How does a small helical protein get a grip on a β-sheet? A sheet's backbone hydrogen bonds are largely spoken for, so a partner must work mostly with side chains, covering the greasy ones and satisfying any polar groups it buries. That was the problem posed by our target, a CHRD domain-containing protein from Pedobacter, whose site mixed valines, aromatic rings and hydroxyl groups across strands and loops.

The target sequence was: MKTLKTIFAVVLTTTFLFTGCKKDKDEVEPDNNKNNYTYLDVTTKITSGKSLVATVVGVNTLSVVLTGEGTSKWIQLYFYIMGTIPTGSFVYLPNIDPRYNPTLHFTGGTINLDIASAHDLTSGTLNISKDGDNYTISLDGKTSRGSVKATYVGKITPQ

The starting design, a 70-residue minibinder, was: SREQLLRERRFLREKVREAGEVFDRKFAEFLESLGGSPEEVKRRFSDAPKAAARLSLYTYLLGVVEEALQ

Every structure and every effect described here came from computation, and none from experiment. Each variant carried one substitution in the binder and was compared with the baseline, meaning the best design up to that point.

We began on helix 1, where the binder's Leu12 rested against Thr71 in a target loop. With Leu12→Asn, the binder was predicted to bind more tightly. The new amide hydrogen-bonded to Thr71, and elsewhere the binder's Pro49 met the target's Tyr80. Threonine offers a hydroxyl as well as a methyl, so a polar partner probably suited it better. This variant became the baseline.

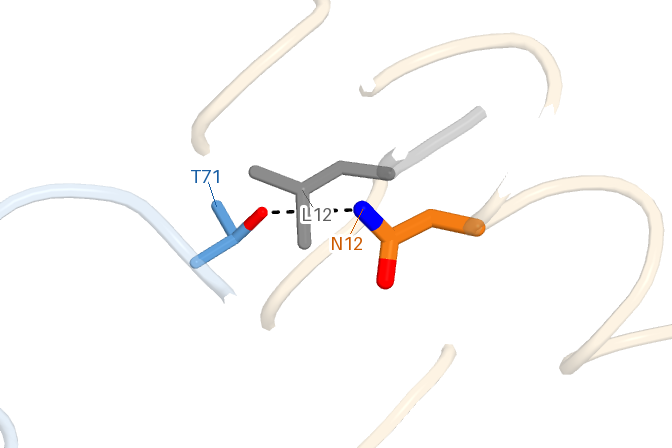
Leu12→Asn beside the target's Thr71, with the old side chain in gray, the new one in orange and target residues in blue. Only one of the repeated predictions is pictured each time, with dashes for its possible hydrogen bonds; the description keeps to bonds found in a majority of the models.

Next came Gly63→Lys, at a helix 2 position with no lasting target contact. The result was modelled to be about as tight a binder as the baseline. The lysine found no steady partner either, and we kept the glycine.

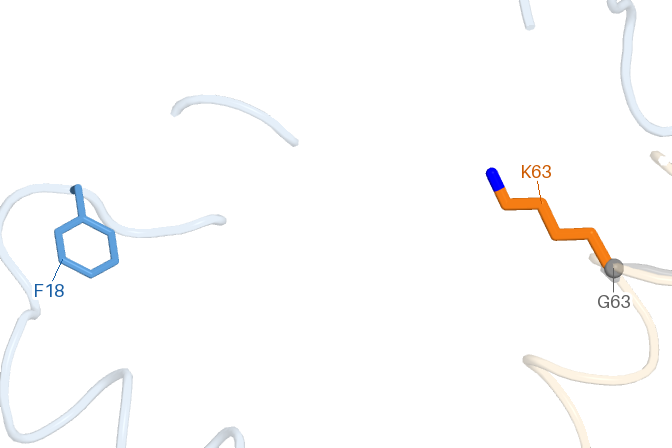
Gly63→Lys, shown with the target's Phe18.

Further back along helix 2, Ala53 lay against the target's Tyr78 and made a backbone hydrogen bond with its Gln76. With Ala53→Val applied, predicted binding was reduced. Valine kept both interactions and also reached the target's Ala54, Thr61 and Ser63, so the contacts did not explain the loss. Alanine stayed.

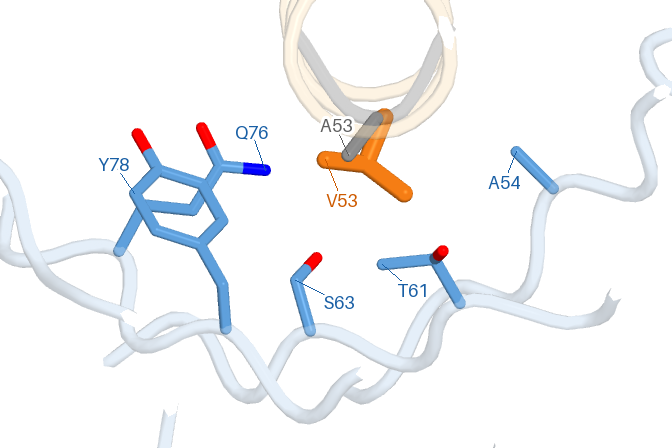
Ala53→Val among the target's Ala54, Thr61, Ser63, Gln76 and Tyr78.

The binder's Val65, also on helix 2, leaned on the target's Thr71. With Val65→Ala, the model had the binder holding on more tightly. Alanine only grazed Thr71, but the binder's neighbouring Val64 now settled against it. Removing a branched side chain may have let this end of the helix sit more comfortably. Ala65 joined Asn12 in the baseline.

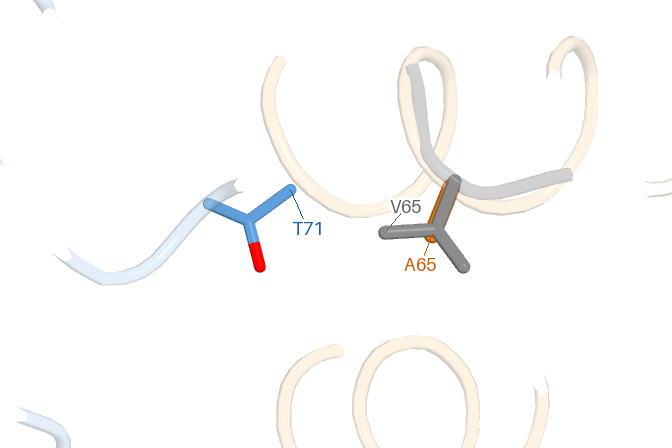
Val65→Ala near the target's Thr71.

We then evaluated Ala48→Asp, at a helix 2 residue that just brushed the target's Val56. This was predicted to be a far looser binder than the baseline. No reliable bound arrangement emerged, so there were no new contacts to read. A carboxylate is costly to take out of water, which may have been the trouble so near a hydrophobic patch. We set it aside.

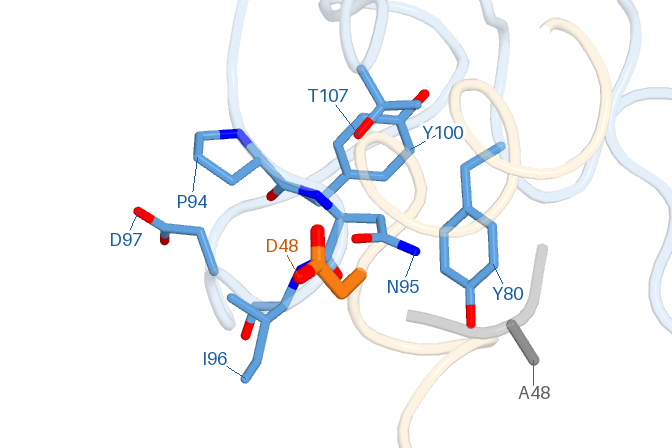
Ala48→Asp laid onto the earlier design's pose, near the target's Tyr80, Asn95, Ile96 and Asp97.

One turn away, the binder's Phe45 covered the target's Val56, Val57 and Val59. With Phe45→Leu applied, computed binding was weakened. Leucine held Val57 and Val59 but let go of Val56, and the binder shifted, rearranging the contacts of its Ser46 and Pro49. The smaller side chain probably could not span the patch as the ring had, and phenylalanine remained.

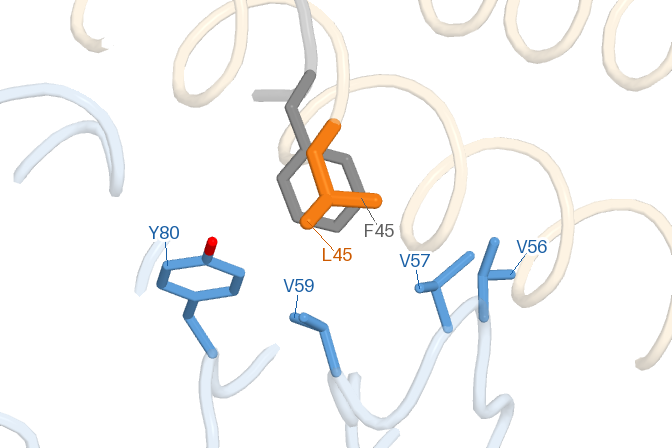
Phe45→Leu with the target's Val56, Val57, Val59 and Tyr80.

Back on helix 1, Glu8 made only glancing contact with the target's Gly70 and Thr71. With Glu8→Leu, the binder was predicted to bind far less tightly. Leucine lay against the target's Ile115 instead. The binder lost the hydrogen bonds from its Asn12 to Thr71 and from its Arg54 to Gln76, along with the salt bridge from its Lys50 to Asp120. The glutamate, which we retained, may have helped position the helix beside that loop.

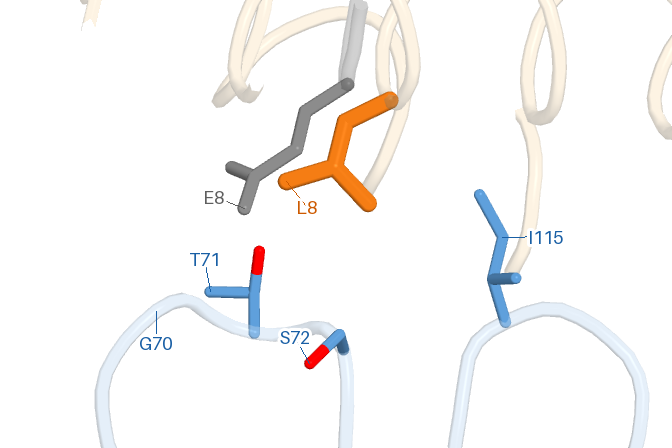
Glu8→Leu with the target's Gly70, Thr71, Ser72 and Ile115.

Leu55→Asp altered a helix 2 residue that touched Val10, in the target's hydrophobic N-terminal stretch. The calculations made this a much looser binder than the baseline. They could not place it on the target with confidence. A charge in place of a greasy side chain could have upset either the interface or the binder's own packing, and it was not carried forward.

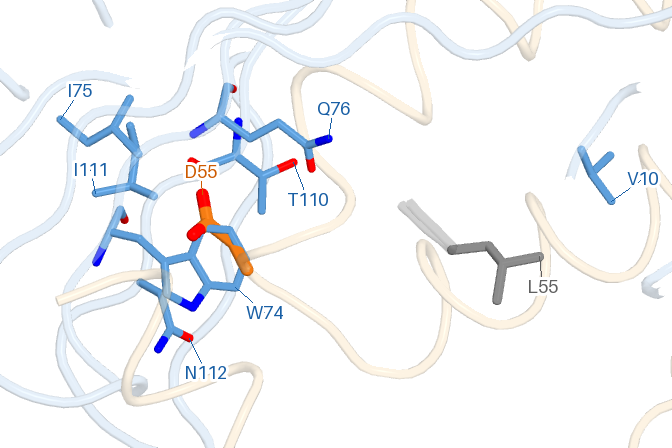
Leu55→Asp laid onto the earlier design's pose, near the target's Val10, Trp74, Gln76 and Thr110.

Leu61, on the same helix, sat against the target's Thr71 and Trp74. With Leu61→Arg applied, predicted binding was sharply reduced. Arginine still touched Trp74, but the binder moved, and helix 1 picked up the target's Leu4 and Phe8. The binder's Asn12, Phe23 and Arg54 lost their respective links to the target's Thr71, Val56 and Gln76. A long, charged side chain apparently could not fit where leucine had, so leucine stayed.

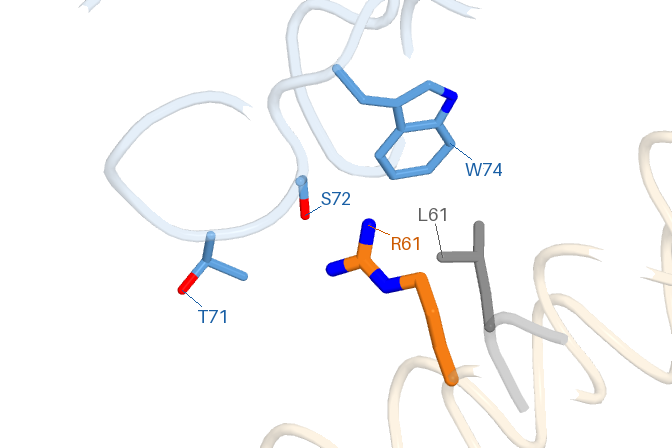
Leu61→Arg with the target's Thr71, Ser72 and Trp74.

In the early part of helix 2, Pro49 rested on the target's Tyr80. With Pro49→Thr, the binder was expected to bind more tightly. Threonine lay against the target's Val56, while the binder's Ser46 traded its backbone hydrogen bond with the target's Asn95 for another hydrogen bond to that residue. Ser46 also left the target's Ile96, and the binder's Asp24 left the target's Lys5. Replacing proline restores a backbone NH, which may have let the helix settle toward the valine patch. Thr49 entered the baseline.

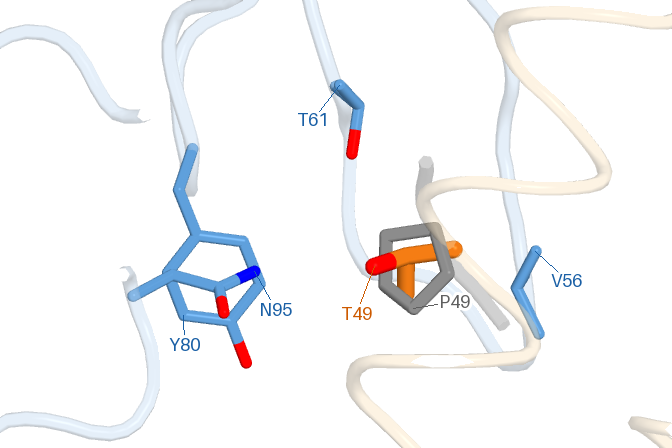
Pro49→Thr with the target's Val56, Thr61, Tyr80 and Asn95.

On this new background we evaluated Ala53→Val again, with the alanine still engaging the target's Gln76 and Tyr78. The variant was modelled to be about as tight a binder as the baseline. Valine added the target's Thr61 and the binder's Glu8 hydrogen-bonded to the target's Thr71, but Thr49 lost the target's Val56. The cost of extra bulk seemed to depend on context, and it had brought no gain in either setting. We kept alanine.

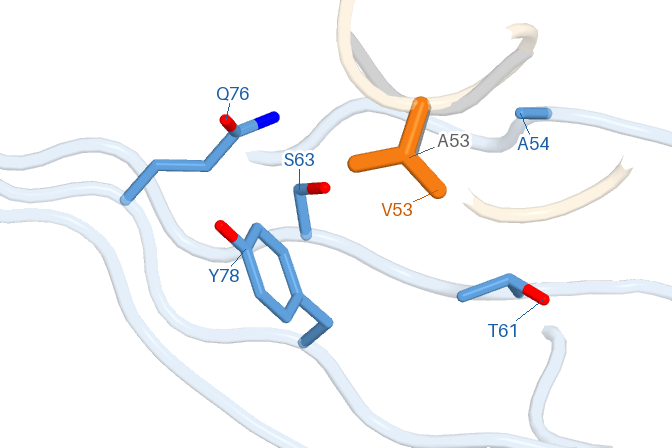
Ala53→Val, with the old binder laid onto the new pose, near the target's Thr61, Gln76 and Tyr78.

Leu31, on helix 1, had no persistent contact with the target. With Leu31→Arg applied, predicted binding was essentially maintained. Arginine likewise stayed clear, which probably explains why the charge was tolerated. The baseline did not change.

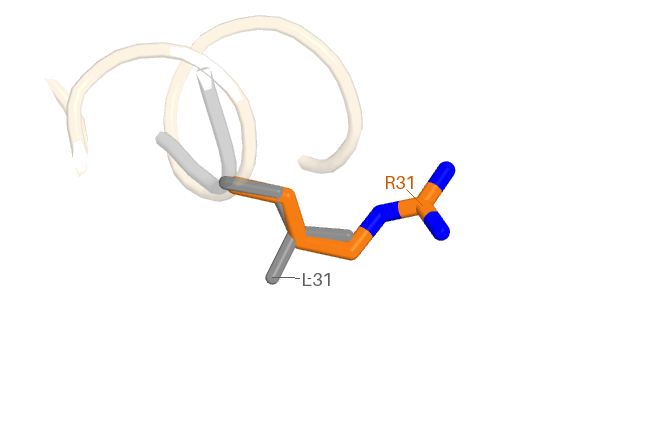
Leu31→Arg, with no target residue close enough to be drawn.

We returned to Gly63, still without a steady partner. With Gly63→Lys, the binder was computed to bind about as tightly as before. Lysine now skimmed the target's Gln159, apparently too lightly to matter, and was not adopted.

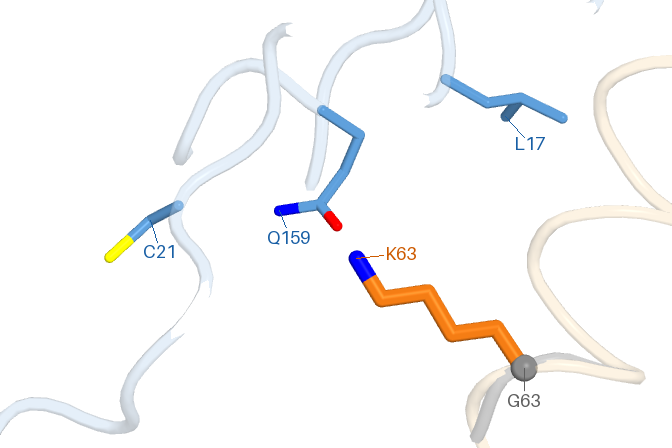
Gly63→Lys, with the old binder laid onto the new pose, near the target's Leu17, Cys21 and Gln159.

Phe45→Ala removed a ring that by now touched the target's Tyr80 as well as Val56, Val57 and Val59. The result was predicted to be a far looser binder than the baseline. Alanine reached only Val59, the binder slid, and its Tyr60 lost the target's Leu52. New contacts from the binder's Glu8, Arg43 and Thr49 did not compensate. Together with the leucine variant, this suggested that the patch needed a broad hydrophobic cover, and Phe45 stayed.

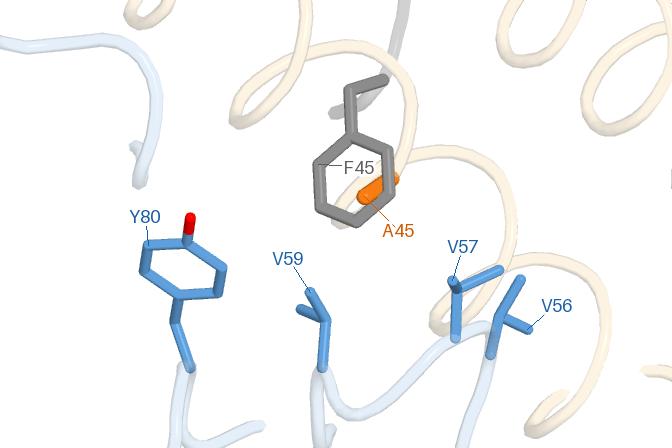
Phe45→Ala with the target's Val56, Val57, Val59 and Tyr80.

On helix 1, Phe11 lay at the very edge of the target's Ala116. With Phe11→Tyr applied, modelled binding was about the same. Tyrosine rested on the target's Ile115, but its hydroxyl made no evident hydrogen bond. We left the phenylalanine in place.

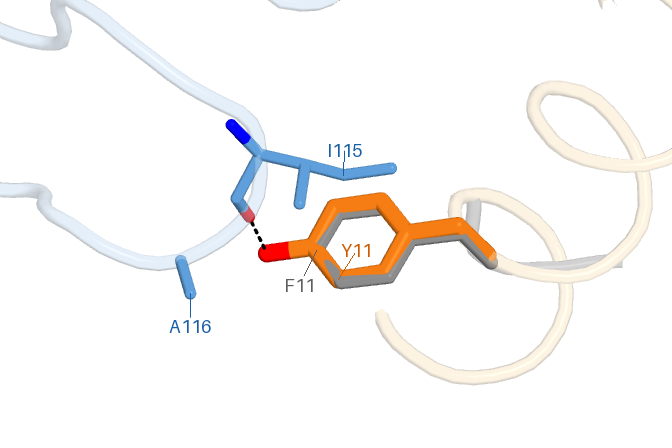
Phe11→Tyr beside the target's Ile115 and Ala116.

Ala53, against the target's Gln76 and Tyr78, was then changed to an acid. With Ala53→Glu, the binder was predicted to bind less tightly. Glutamate kept those contacts and hydrogen-bonded to the target's Thr61 and Ser63, but the binder shifted. The new bonds perhaps failed to repay the cost of fitting a larger, charged group against the sheet. Alanine remained.

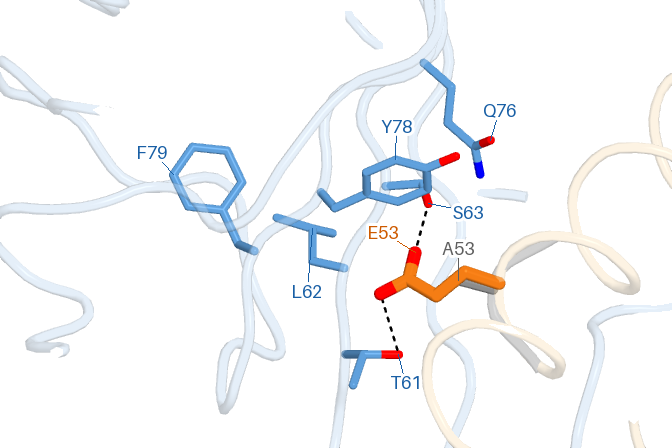
Ala53→Glu, with the old binder laid onto the new pose, near the target's Thr61, Ser63, Gln76 and Tyr78.

We also evaluated Glu8→Leu on this baseline, where the glutamate still only skirted the target's Gly70 and Thr71. The variant was computed to be a much looser binder. Leucine scarcely reached Thr71, and the binder's Asn12, Leu61 and Val64 all lost their hold on it. The Asn12 hydrogen bond had now vanished in both backgrounds, supporting an indirect role for Glu8, which we kept.

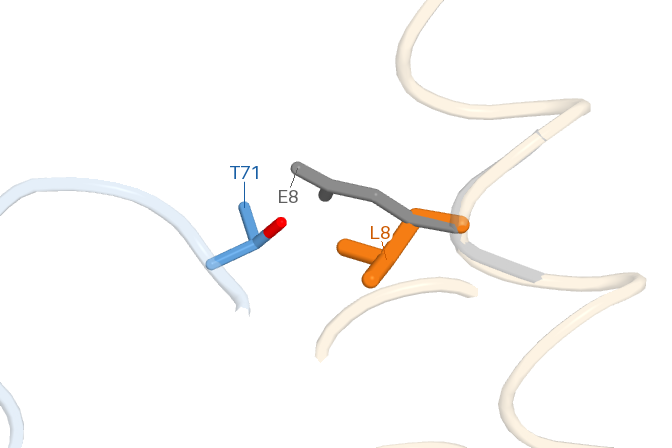
Glu8→Leu, with the old binder laid onto the new pose, beside the target's Thr71.

Tyr60, on helix 2, lay across the target's Lys50, Leu52 and Gln159. With Tyr60→Met applied, predicted binding was roughly maintained. Methionine touched the same residues, suggesting that nonpolar reach mattered more here than the ring or its hydroxyl. Tyrosine was retained.

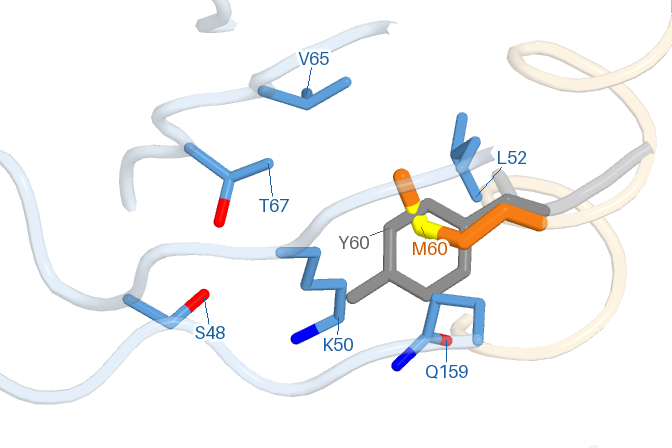
Tyr60→Met with the target's Lys50, Leu52 and Gln159.

The best design overall therefore combined Leu12→Asn, Pro49→Thr and Val65→Ala. It was predicted to bind far better than the starting design, with a confidently modelled interface.

Its sequence was: SREQLLRERRFNREKVREAGEVFDRKFAEFLESLGGSPEEVKRRFSDATKAAARLSLYTYLLGVAEEALQ

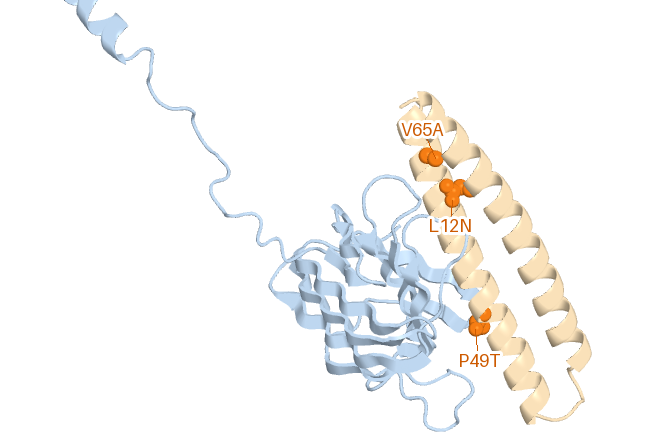
The final complex, with the target in pale blue, the binder in pale orange and the side chains that differ from the start as orange spheres.

So what did this target want? The predictions favored a broad hydrophobic cover for its Val56, Val57 and Val59, centred on the binder's Phe45 and joined by Phe23, Phe27 and Thr49. Around the target's Thr71 and Trp74, they favored a hydrogen-bonding Asn12, a polar Glu8, a nonpolar Leu61 and a small residue at binder position 65, with Val64 making contact instead.

Over the sheet, nothing tried improved on the binder's small Ala53, and position 60 accepted tyrosine or methionine. The binder's Arg54 bonded to the target's Gln76, Tyr78, Thr110 and Asp120, and its Leu57 and Tyr58 lay on Trp74, though these were never varied.

The predictions argued against shrinking Phe45, replacing Glu8 with leucine, or putting the tested charges at binder positions 48, 53, 55 and 61. Positive charge was tolerated at positions 31 and 63, away from close contact, but brought no predicted gain.